Side-chain swaps in a minibinder against a Cryptobacteroides glycoside hydrolase family 2 protein

The target is a glycoside hydrolase family 2 domain-containing protein from Cryptobacteroides, possibly just one domain of it.

Target sequence: MWYDAVYQPGEIKVVAYGEDGRPAAEKTVRTAGRPHHIELVPSYVEKTSPGGLPLLDADGKDLLYVTVKVMDKDGNLCPADSREMVFSVSGAASYRASANGDPTCLYIFHKPVMPAFNGMLTVIVCSGDAPGKATLTVRAKGLRPASLDIEVR

Starting binder: GSHYKYSKETKKYIEEKKEEMKKAKHRSSEEKMLASANIMQQAQQYAAQHNESLEELLQELSKAHREIVRS

In silico complex, binder last:
């Protein structure tokens, strides 16, 4: 399990003082809050079902690309988070691959476990051969998990 | 749909990434998946550095990868 250092969420104000002791300069630096939840954002959706779900062909070869983001409670990306993500896909589709873009990463892309890199990663879901509903679920210790429903026809 | 215009530099970047995806076609399907997923993640840094729409870049590269893998 990853254990991040504690953040000072929000803004950090740095004040420089002149030789007379008065403030001479001020700089505000914005930081993300503490990691809170996972957001799933399809990167490309070719088709949607009448109910608004991503729709894949039931040909065993169709793909859905999902960006996984670590978010603070206010919806800001947490760019320093690198915690391990665990994927599961139920129903009419299956986990296919994931990658985080880190050239030093030793995780195996075809196993459903991948750490975030700069707070993000991509997971790829593949349709099965038969119609039905599928659900991608992404979990990480210390974060609220997320799910994405998918229709396969 | 959106009618988004990429800079000339970004159009070249997109074509280079598509060529990287195509060069992987002689590898296993798993290796093609990894190469394309890494390219999509690298696009996140590119969009921020070049003030391009990340959403548009990921859409373009994901579409290209899907077409290449299914061919």
């Amino acid at each position: 399990m990853w254990y991040d250092a504690v953040y000072q969420p929000g803004e950090i104000k740095v004040v420089a003082y002149g030789e007379d002791g008065r403030p001479a300069a001020e700089k505000t630096v914005r930081t993300a809050g503490r990691p809170h939840h996972i957001e799933l954002v399809p990167s490309y959706v070719e088709k949607t079902s009448p109910g608004g779900l991503p729709l894949l062909d039931a040909d065993g070869k169709d793909l859905l690309y999902v960006t996984v983001k670590v978010m603070d409670k206010d919806g800001n990306l947490c760019p320093a988070d690198s915690r391990e993500m665990v994927f599961s896909v139920s129903g009419a589709a299956s986990y296919r691959a994931s990658a985080n873009g880190d050239p030093t990463c030793l995780y195996i892309f075809h196993k459903p476990v991948m750490p975030a890199f700069n707070g993000m990663l991509t997971v790829i879901v593949c349709s099965g051969d038969a119609p039905g509903k599928a659900t991608l679920t992404v979990r990480a210790k210390g974060l609220r998990p997320a799910s994405l429903d998918i229709e396969v026809r | 749909g959106s009618h988004y215009k990429y800079s000339k530099e970004t159009k070249k970047y997109i074509e280079e990434k598509k060529e990287e995806m195509k060069k992987a076609k002689h590898r296993s399907s798993e290796e093609k998946m990894l190469a394309s997923a890494n390219i999509m993640q690298q696009a996140q840094q590119y969009a921020a550095q070049h003030n391009e729409s990340l959403e548009e870049l990921l859409q373009e590269l994901s579409k290209a990868h899907r077409e290449i893998v299914r061919s």

Every structure and effect described here comes from a computed prediction of the interface, not from measurement.

With the starting binder as the template, the first variant combines Met33→Leu in helix 2 and Val69→Ile in helix 3. Met33 packs against the target's Leu63, Arg96, Ala97 and Ile124, while Val69 also rests on Leu63. The pair is predicted to be deleterious. Ile69 keeps its partner, but the shorter Leu33 no longer reaches Leu63, and the binder shifts, losing several helix 3 contacts with the target's Tyr44 and Tyr65. Either swap could be responsible.

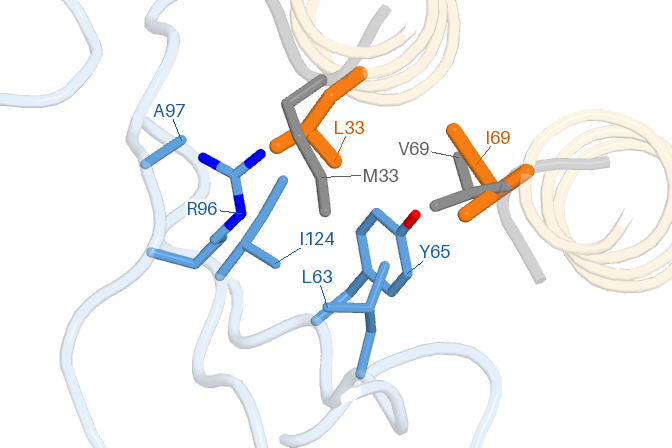
Met33→Leu and Val69→Ile near target Leu63, Arg96 and Ile124, with old side chains gray, new ones orange and target residues blue. These views use one predicted model apiece and draw its polar contacts as dashes; the text counts only contacts that most of the models share.

Next come Ala37→Ile and Arg70→His. The binder's Ala37, in helix 2, touches target Ala99, and Arg70, at the end of helix 3, forms salt bridges with target Asp57, Asp59 and Asp62. The predicted effect is neutral, so the template stands. Ile37 reaches the target's Ala97 and Phe109 as well, whereas His70 merely leans on Asp62. Added packing may offset the lost salt bridges, or neither may matter much.

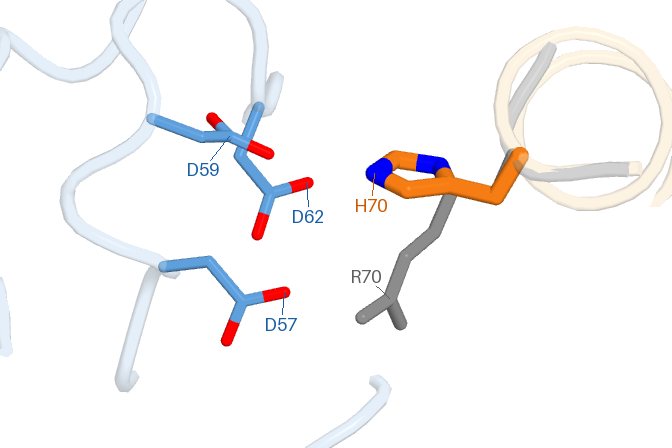
Arg70→His beside target Asp57, Asp59 and Asp62, with the old binder laid onto the new pose.

Arg66→Lys is a single swap in helix 3. The arginine lies against the target's Tyr44, Glu46 and Tyr65 and pairs with the charges of Glu46 and Asp62. This is predicted to be beneficial, and the variant becomes the template. Lys66 keeps both salt bridges and hydrogen bonds to the backbone of target Leu63, while binder Arg70 trades Asp59 for Glu46. The slimmer cation may let the two residues share this acidic patch more comfortably.

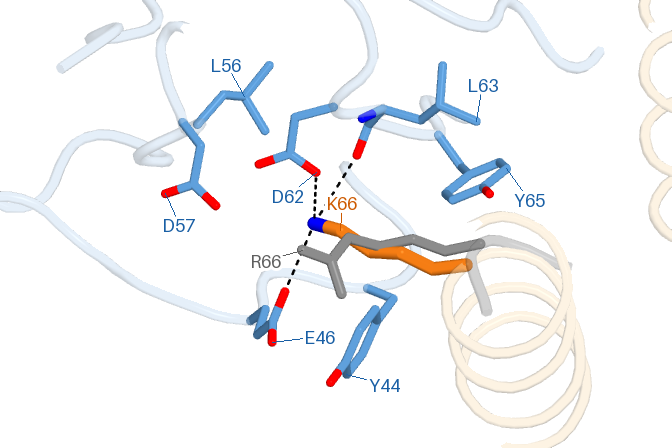
Arg66→Lys among target Tyr44, Glu46, Asp62, Leu63 and Tyr65.

Ser53→Asp changes a binder loop residue with no steady target contact, and the accompanying Leu58→Met changes a helix 3 residue that just grazes target Ser43 and Thr67. Together they are predicted to be strongly deleterious. Asp53 stays clear of the target. Met58 reaches target Thr122, while binder Gln41 loses its packing there and Gln44 loses target Met120. Methionine may crowd its neighbors, though an effect of the loop swap cannot be excluded.

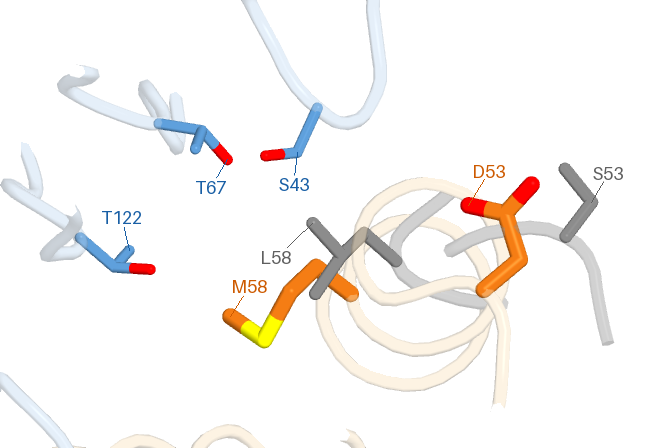
Leu58→Met and Ser53→Asp, with target Ser43, Thr67 and Thr122.

The following variant carries Gln44→Arg, Glu55→Asp and Ser62→Gly. In the template, Gln44 of helix 2 packs on target Met120; in helix 3, Glu55 brushes target Lys69, and Ser62 hydrogen bonds to target Ser43 and touches Tyr65. The prediction is strongly deleterious. The model cannot place this binder reliably, so there are no new contacts to interpret. Arginine's bulk and glycine's tendency to weaken helices are both plausible causes.

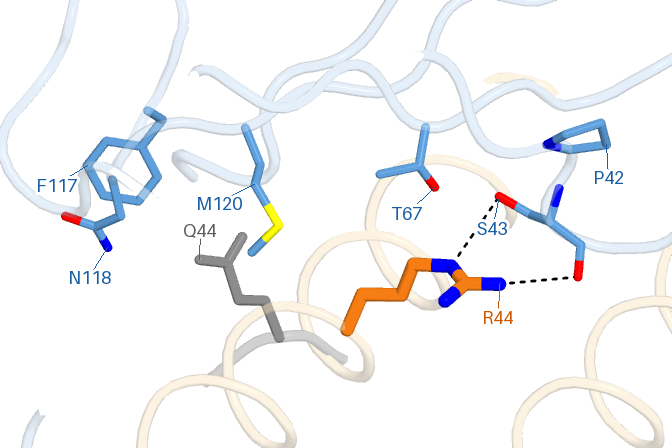
Gln44→Arg near target Ser43, Thr67, Phe117 and Met120.

Ser62→Ala, His65→Leu and Lys66→Arg all fall in helix 3. Ser62 and His65 hydrogen bond to the target's Ser43 and Tyr65 respectively, and Lys66 bridges Glu46 and Asp62. This set is predicted to be strongly beneficial and becomes the template. Ala62 and Leu65 both pack on target Tyr65, Ala62 also touches Ser43, and the restored Arg66 keeps both salt bridges. Binder Ser36 now hydrogen bonds to Tyr65, and Ala37 meets target Ile124. Nonpolar, helix-friendly residues probably suit the tyrosine's surroundings, with Ser36 serving its hydroxyl, but no single swap can take the credit.

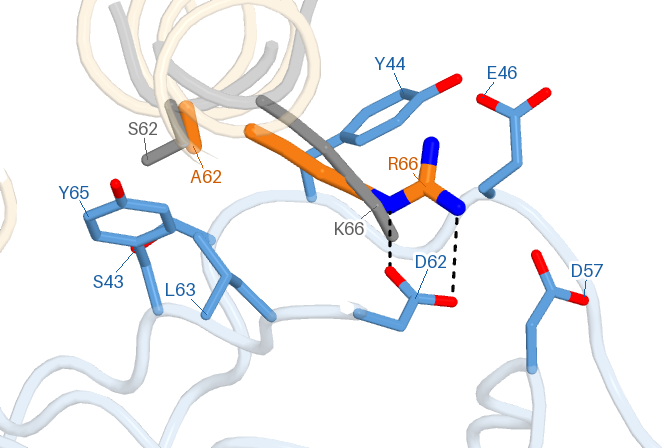
Lys66→Arg and Ser62→Ala against target Ser43, Tyr44, Glu46, Asp62 and Tyr65.

Gln44→Asn shortens the binder side chain lying on target Met120, and comes with Glu52→Gln at a loop position without steady contact. The combination is predicted to be beneficial and is carried forward as the template. Asn44 stays on Met120 and adds hydrogen bonds to target Thr67 and Thr122, while binder Glu30 gains polar links to Arg96 and His110. The shorter amide seems well placed for the two threonine hydroxyls, although Gln52, still away from the target, could contribute indirectly.

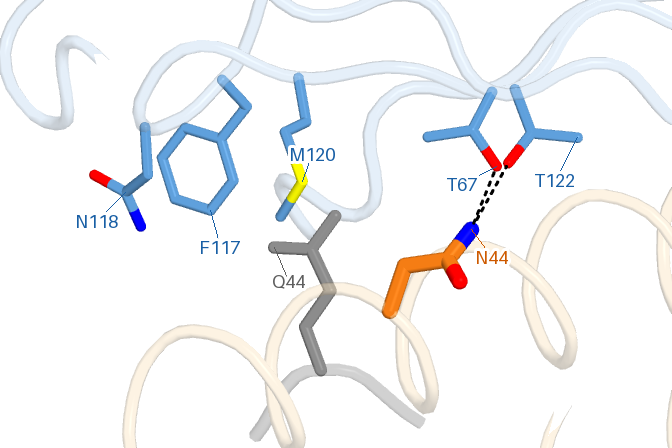
Gln44→Asn beside target Thr67, Met120 and Thr122.

Another variant joins Met33→Leu, Leu65→Phe and Arg66→Ser. These binder residues currently cover the target's Leu63, Arg96 and Ile124 (Met33), Tyr65 (Leu65), and Glu46 and Asp62 (Arg66). The result is predicted to be strongly deleterious. Leu33 gives up Leu63 while adding Ala97 and Phe109, Phe65 hardly meets the tyrosine, and Ser66 makes no salt bridges. Removing the cation from the acidic patch is a likely cost, though it is not tested alone.

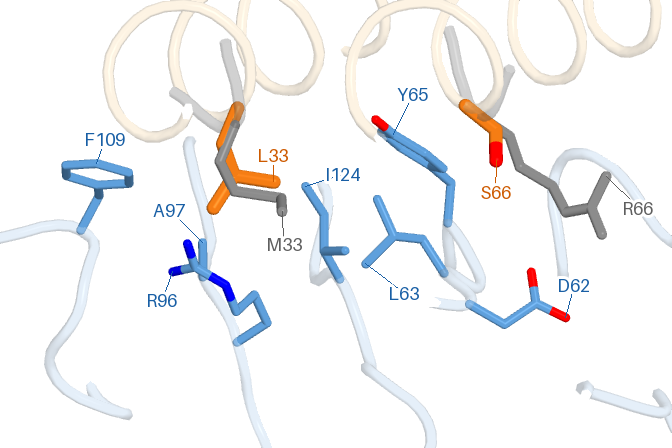
Met33→Leu and Arg66→Ser, with target Asp62, Leu63, Tyr65, Arg96 and Ile124.

Lys63→Arg and Val69→Leu are conservative swaps in helix 3, where the binder's Lys63 lies on target Tyr44 and Val69 on target Leu63. They are predicted to be deleterious. Both new residues keep the same partners, so the contacts offer no explanation.

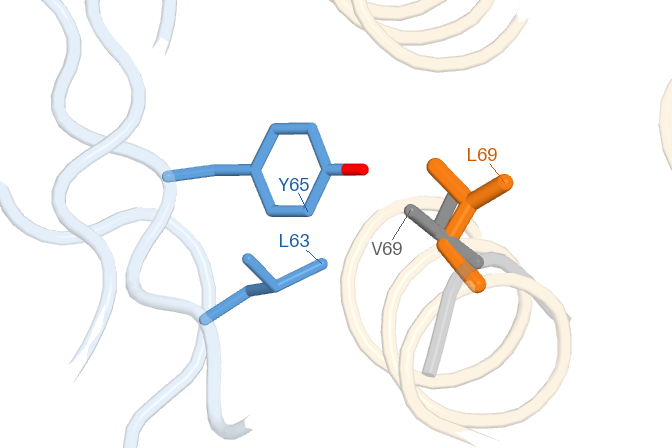
Val69→Leu next to target Leu63 and Tyr65.

Lys63→Arg appears again, now with Gln41→Lys and Leu61→Ile. Binder Leu61 has no steady target contact and Lys63 touches Tyr44. Gln41, in helix 2, hydrogen bonds to the backbone of target Asn100, Met120 and Thr122, and to the Thr122 side chain. A strongly deleterious effect is predicted. Ile61 and Arg63 behave like their predecessors, but Lys41 keeps none of those bonds, reaching the backbone of target Asp102 instead, and the pose shifts. An amide both donates and accepts hydrogen bonds while lysine only donates, which probably accounts for part of the damage.

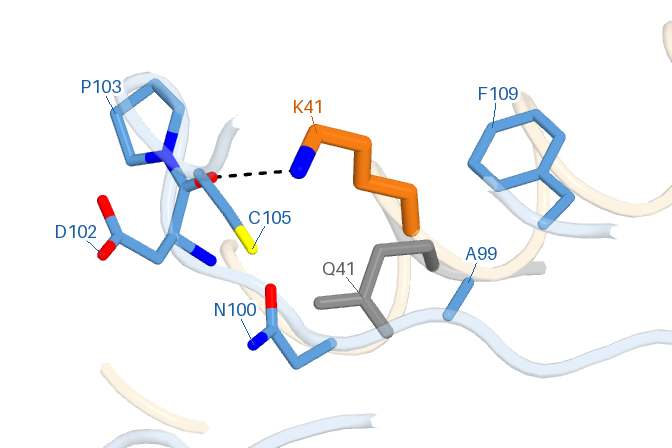
Gln41→Lys near target Ala99, Asn100 and Asp102, with the old binder laid onto the new pose.

Met40→His, Ala62→Phe and Arg66→Thr span both contacting helices. Met40 packs on the target's Ser43, Tyr65 and Thr122, Ala62 on Ser43 and Tyr44, and Arg66 pairs with Glu46 and Asp62. This trio is predicted to be strongly deleterious. His40 adds hydrogen bonds to Ser43 and Thr122, and Phe62 touches both tyrosines, but Thr66 loses the salt bridges and binder Leu65 comes off Tyr65. The missing charge and the crowding from two new rings may outweigh the added bonds.

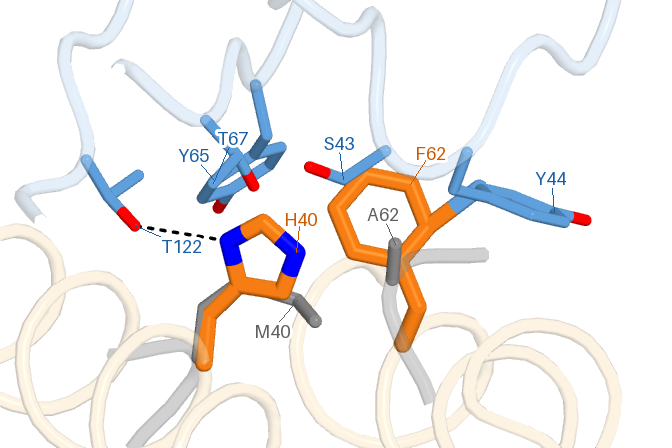
Met40→His and Ala62→Phe around target Ser43, Tyr44, Tyr65 and Thr122.

Met33→Leu is then paired with Ala37→Leu, one helical turn away. Both template residues touch target Ile124, and Met33 also reaches Leu63 and Arg96. The pair is predicted to be neutral, leaving the template unchanged. Leu33 again misses Leu63, while Leu37 spreads over the target's Ala97, Ser98, Ala99, Thr122 and Ile124. Helix 3 loses some contact, including the salt bridge from Arg70 to target Asp57. There appears to be room at position 37, though filling it brings no net gain here.

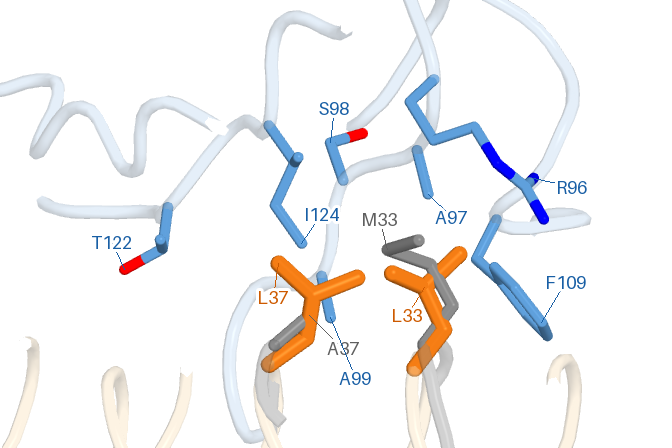
Ala37→Leu and Met33→Leu over target Arg96, Ala97, Ala99 and Ile124.

In the variant with Glu30→Asn, Gln59→Val and Ala62→Asp, the outgoing Glu30 of helix 2 has a salt bridge to target Arg96 and a hydrogen bond to His110. Gln59 skims target Ser43 and Tyr44, and Ala62 packs on both. The swaps are predicted to be deleterious. Asn30 keeps only a hydrogen bond to Arg96 and touches Phe109, Val59 packs on Tyr44, and the new Asp62 hydrogen bonds to Ser43 and the Tyr44 backbone. Losing an ion pair and bringing a carboxylate toward an acidic part of the target could both hurt.

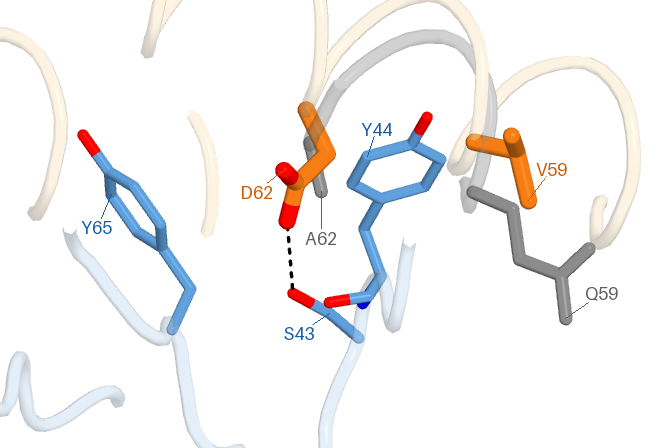
Ala62→Asp and Gln59→Val beside target Ser43, Tyr44 and Tyr65.

Lys5→Asn, at a binder loop position with no steady contact, is combined with Gln59→Asn, where the glutamine sits lightly by target Ser43 and Tyr44. Here the prediction is deleterious. Asn5 stays off the target, and Asn59 packs on Tyr44 and hydrogen bonds to its backbone. However, binder Gln45 stops packing on Met120 and Arg66 on Glu46, so the new bond may come at the expense of fit elsewhere.

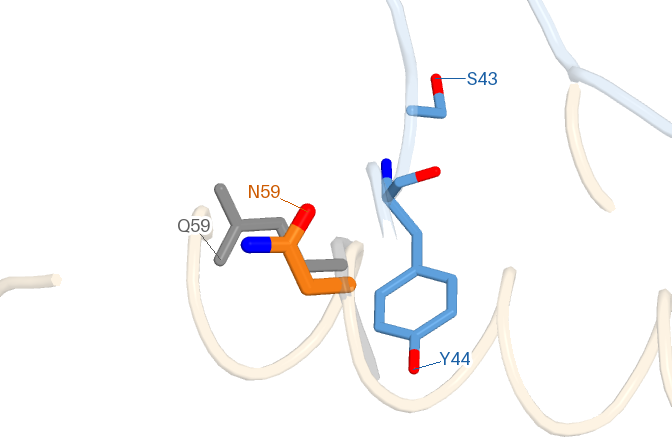
Gln59→Asn next to target Ser43 and Tyr44.

Gln59→Asn is also tried with Leu58→Met, the template's Leu58 making only glancing contact with target Ser43. This pairing is predicted to be deleterious. Met58 remains marginal and Asn59 packs on Tyr44, while the same Gln45 and Arg66 packing disappears, along with that of Leu65 on target Tyr65. The repeated pattern points toward Asn59, which is also a poorer helix former than glutamine.

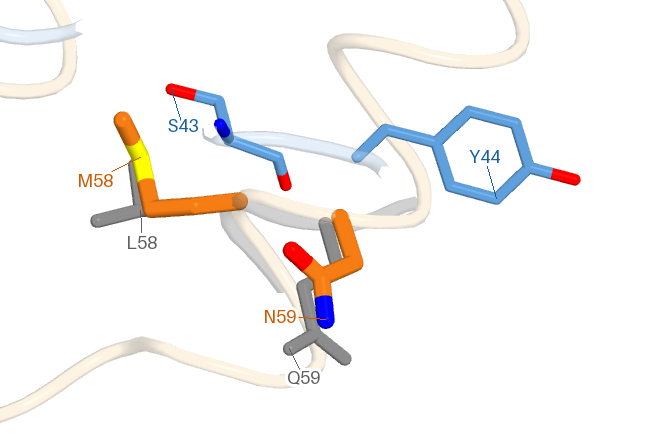
Gln59→Asn and Leu58→Met by target Ser43 and Tyr44.

Lys5→Asn by itself alters only that noncontacting loop residue. It is predicted to be neutral, and Asn5 likewise finds no partner. This suggests that Gln59→Asn caused the loss when the two were combined.

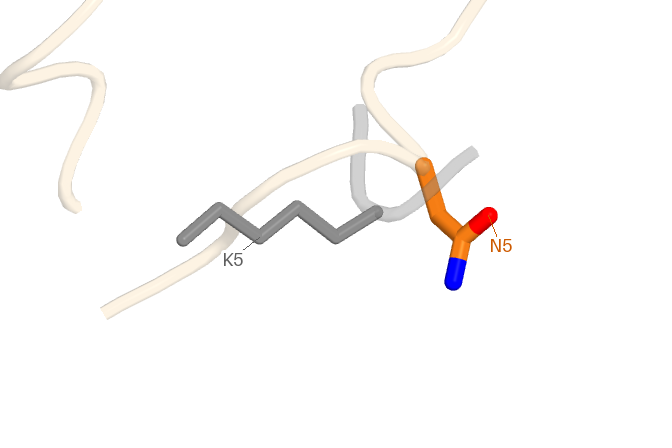
Lys5→Asn, with no target residue close enough to draw.

Glu56→Asp shortens an acidic helix 3 residue that has no steady contact with the target. The swap is predicted to be neutral, and the template is retained. Asp56 preserves the charge and stays out of the interface, which probably explains the indifference.

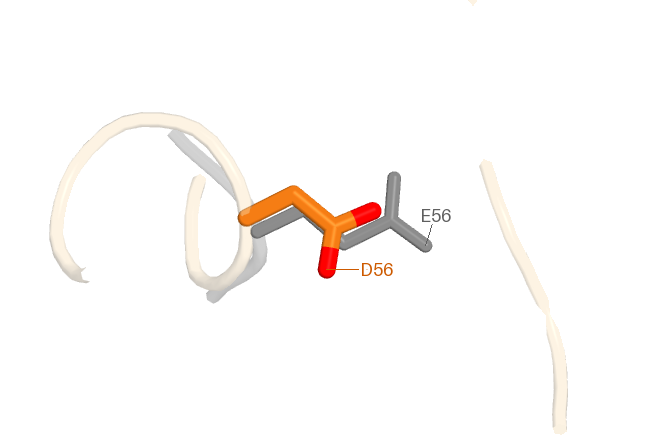
Glu56→Asp, with no target residue near enough to show.

Glu30→His, Gln45→Arg and Ala48→Met run along helix 2. Glu30 engages target Arg96 and His110, Gln45 hydrogen bonds to the Phe117 backbone and packs on Met120, and Ala48 barely reaches Leu77 and Met120. The variant is predicted to be strongly deleterious. Met48 packs on both its neighbors, but His30 only touches Phe109 and Arg45 makes no firm contact. Extra nonpolar packing apparently cannot replace the polar anchors at both ends of the helix.

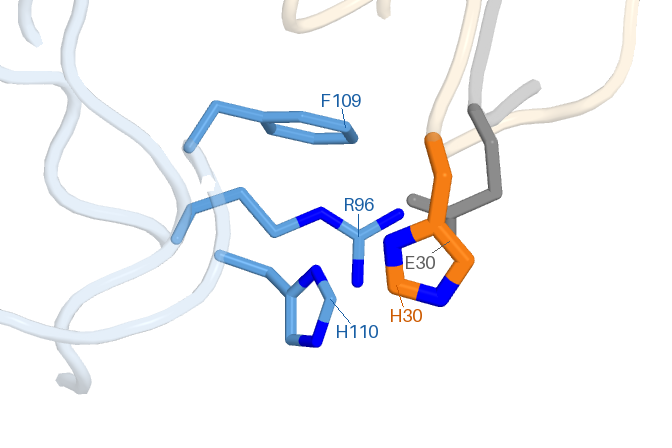
Glu30→His near target Arg96, Phe109 and His110.

Met40→Val replaces the binder methionine that lies across target Ser43, Tyr65 and Thr122. On its own, it is predicted to be deleterious. Val40 keeps Tyr65 and Thr122 and trades Ser43 for Ala99, while neighboring Gln41 loses its hydrogen bonds to the backbone of target Asn100 and Thr122. The short, branched side chain probably seats the helix differently and disturbs that network.

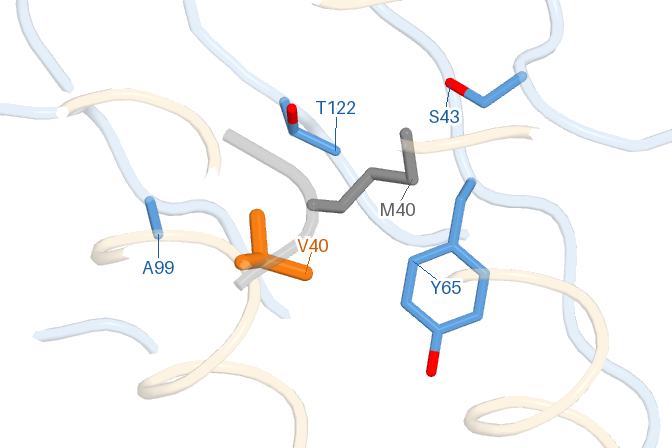
Met40→Val among target Ser43, Tyr65, Ala99 and Thr122.

The best design overall is the template carrying Gln44→Asn, Glu52→Gln, Ser62→Ala and His65→Leu, with Arg66 restored. Its interface is modelled with confidence and is predicted to be much better than that of the starting binder.

Final binder: GSHYKYSKETKKYIEEKKEEMKKAKHRSSEEKMLASANIMQQANQYAAQHNQSLEELLQELAKALREIVRS

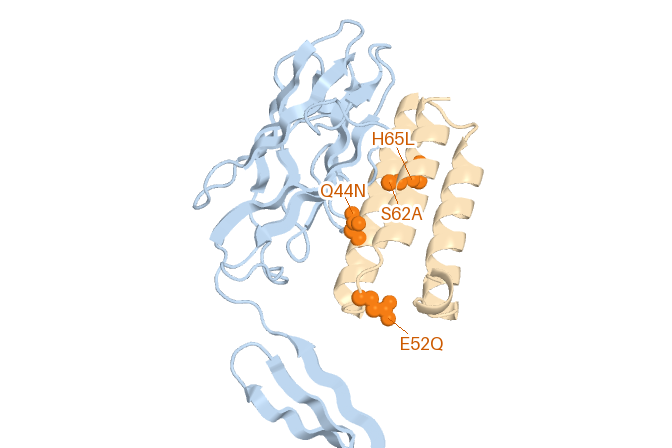
The final complex, with the target pale blue, the binder pale orange and side chains that differ from the start as orange spheres.

Against this target, the predictions favor a helix 2 that mixes precise polar anchors with nonpolar packing. That means an acid at position 30 for target Arg96 and His110, and amides at 41, 44 and 45 for the target backbone and its Thr67 and Thr122 hydroxyls. Between these, they favor flexible methionines at 33 and 40, with Ser36 bonding to target Tyr65. Position 37 seems to tolerate larger aliphatic residues.

On helix 3, they favor small Ala62 by target Ser43 and Tyr44, Leu65 on Tyr65, Val69 on Leu63, and lysine or arginine at 66 for Glu46 and Asp62. Arg70 also meets the acidic patch but appears less critical. The predictions argue against removing the charge at 30 or 66, replacing Gln41 with lysine, shortening Met40 or Gln59, and putting glycine, an acid or a ring at 62. Most of those swaps were tested in combination, so the evidence against any one is indirect, except for Met40→Val. Extra contacts alone are a poor guide, since several variants gain them and are still predicted to be deleterious.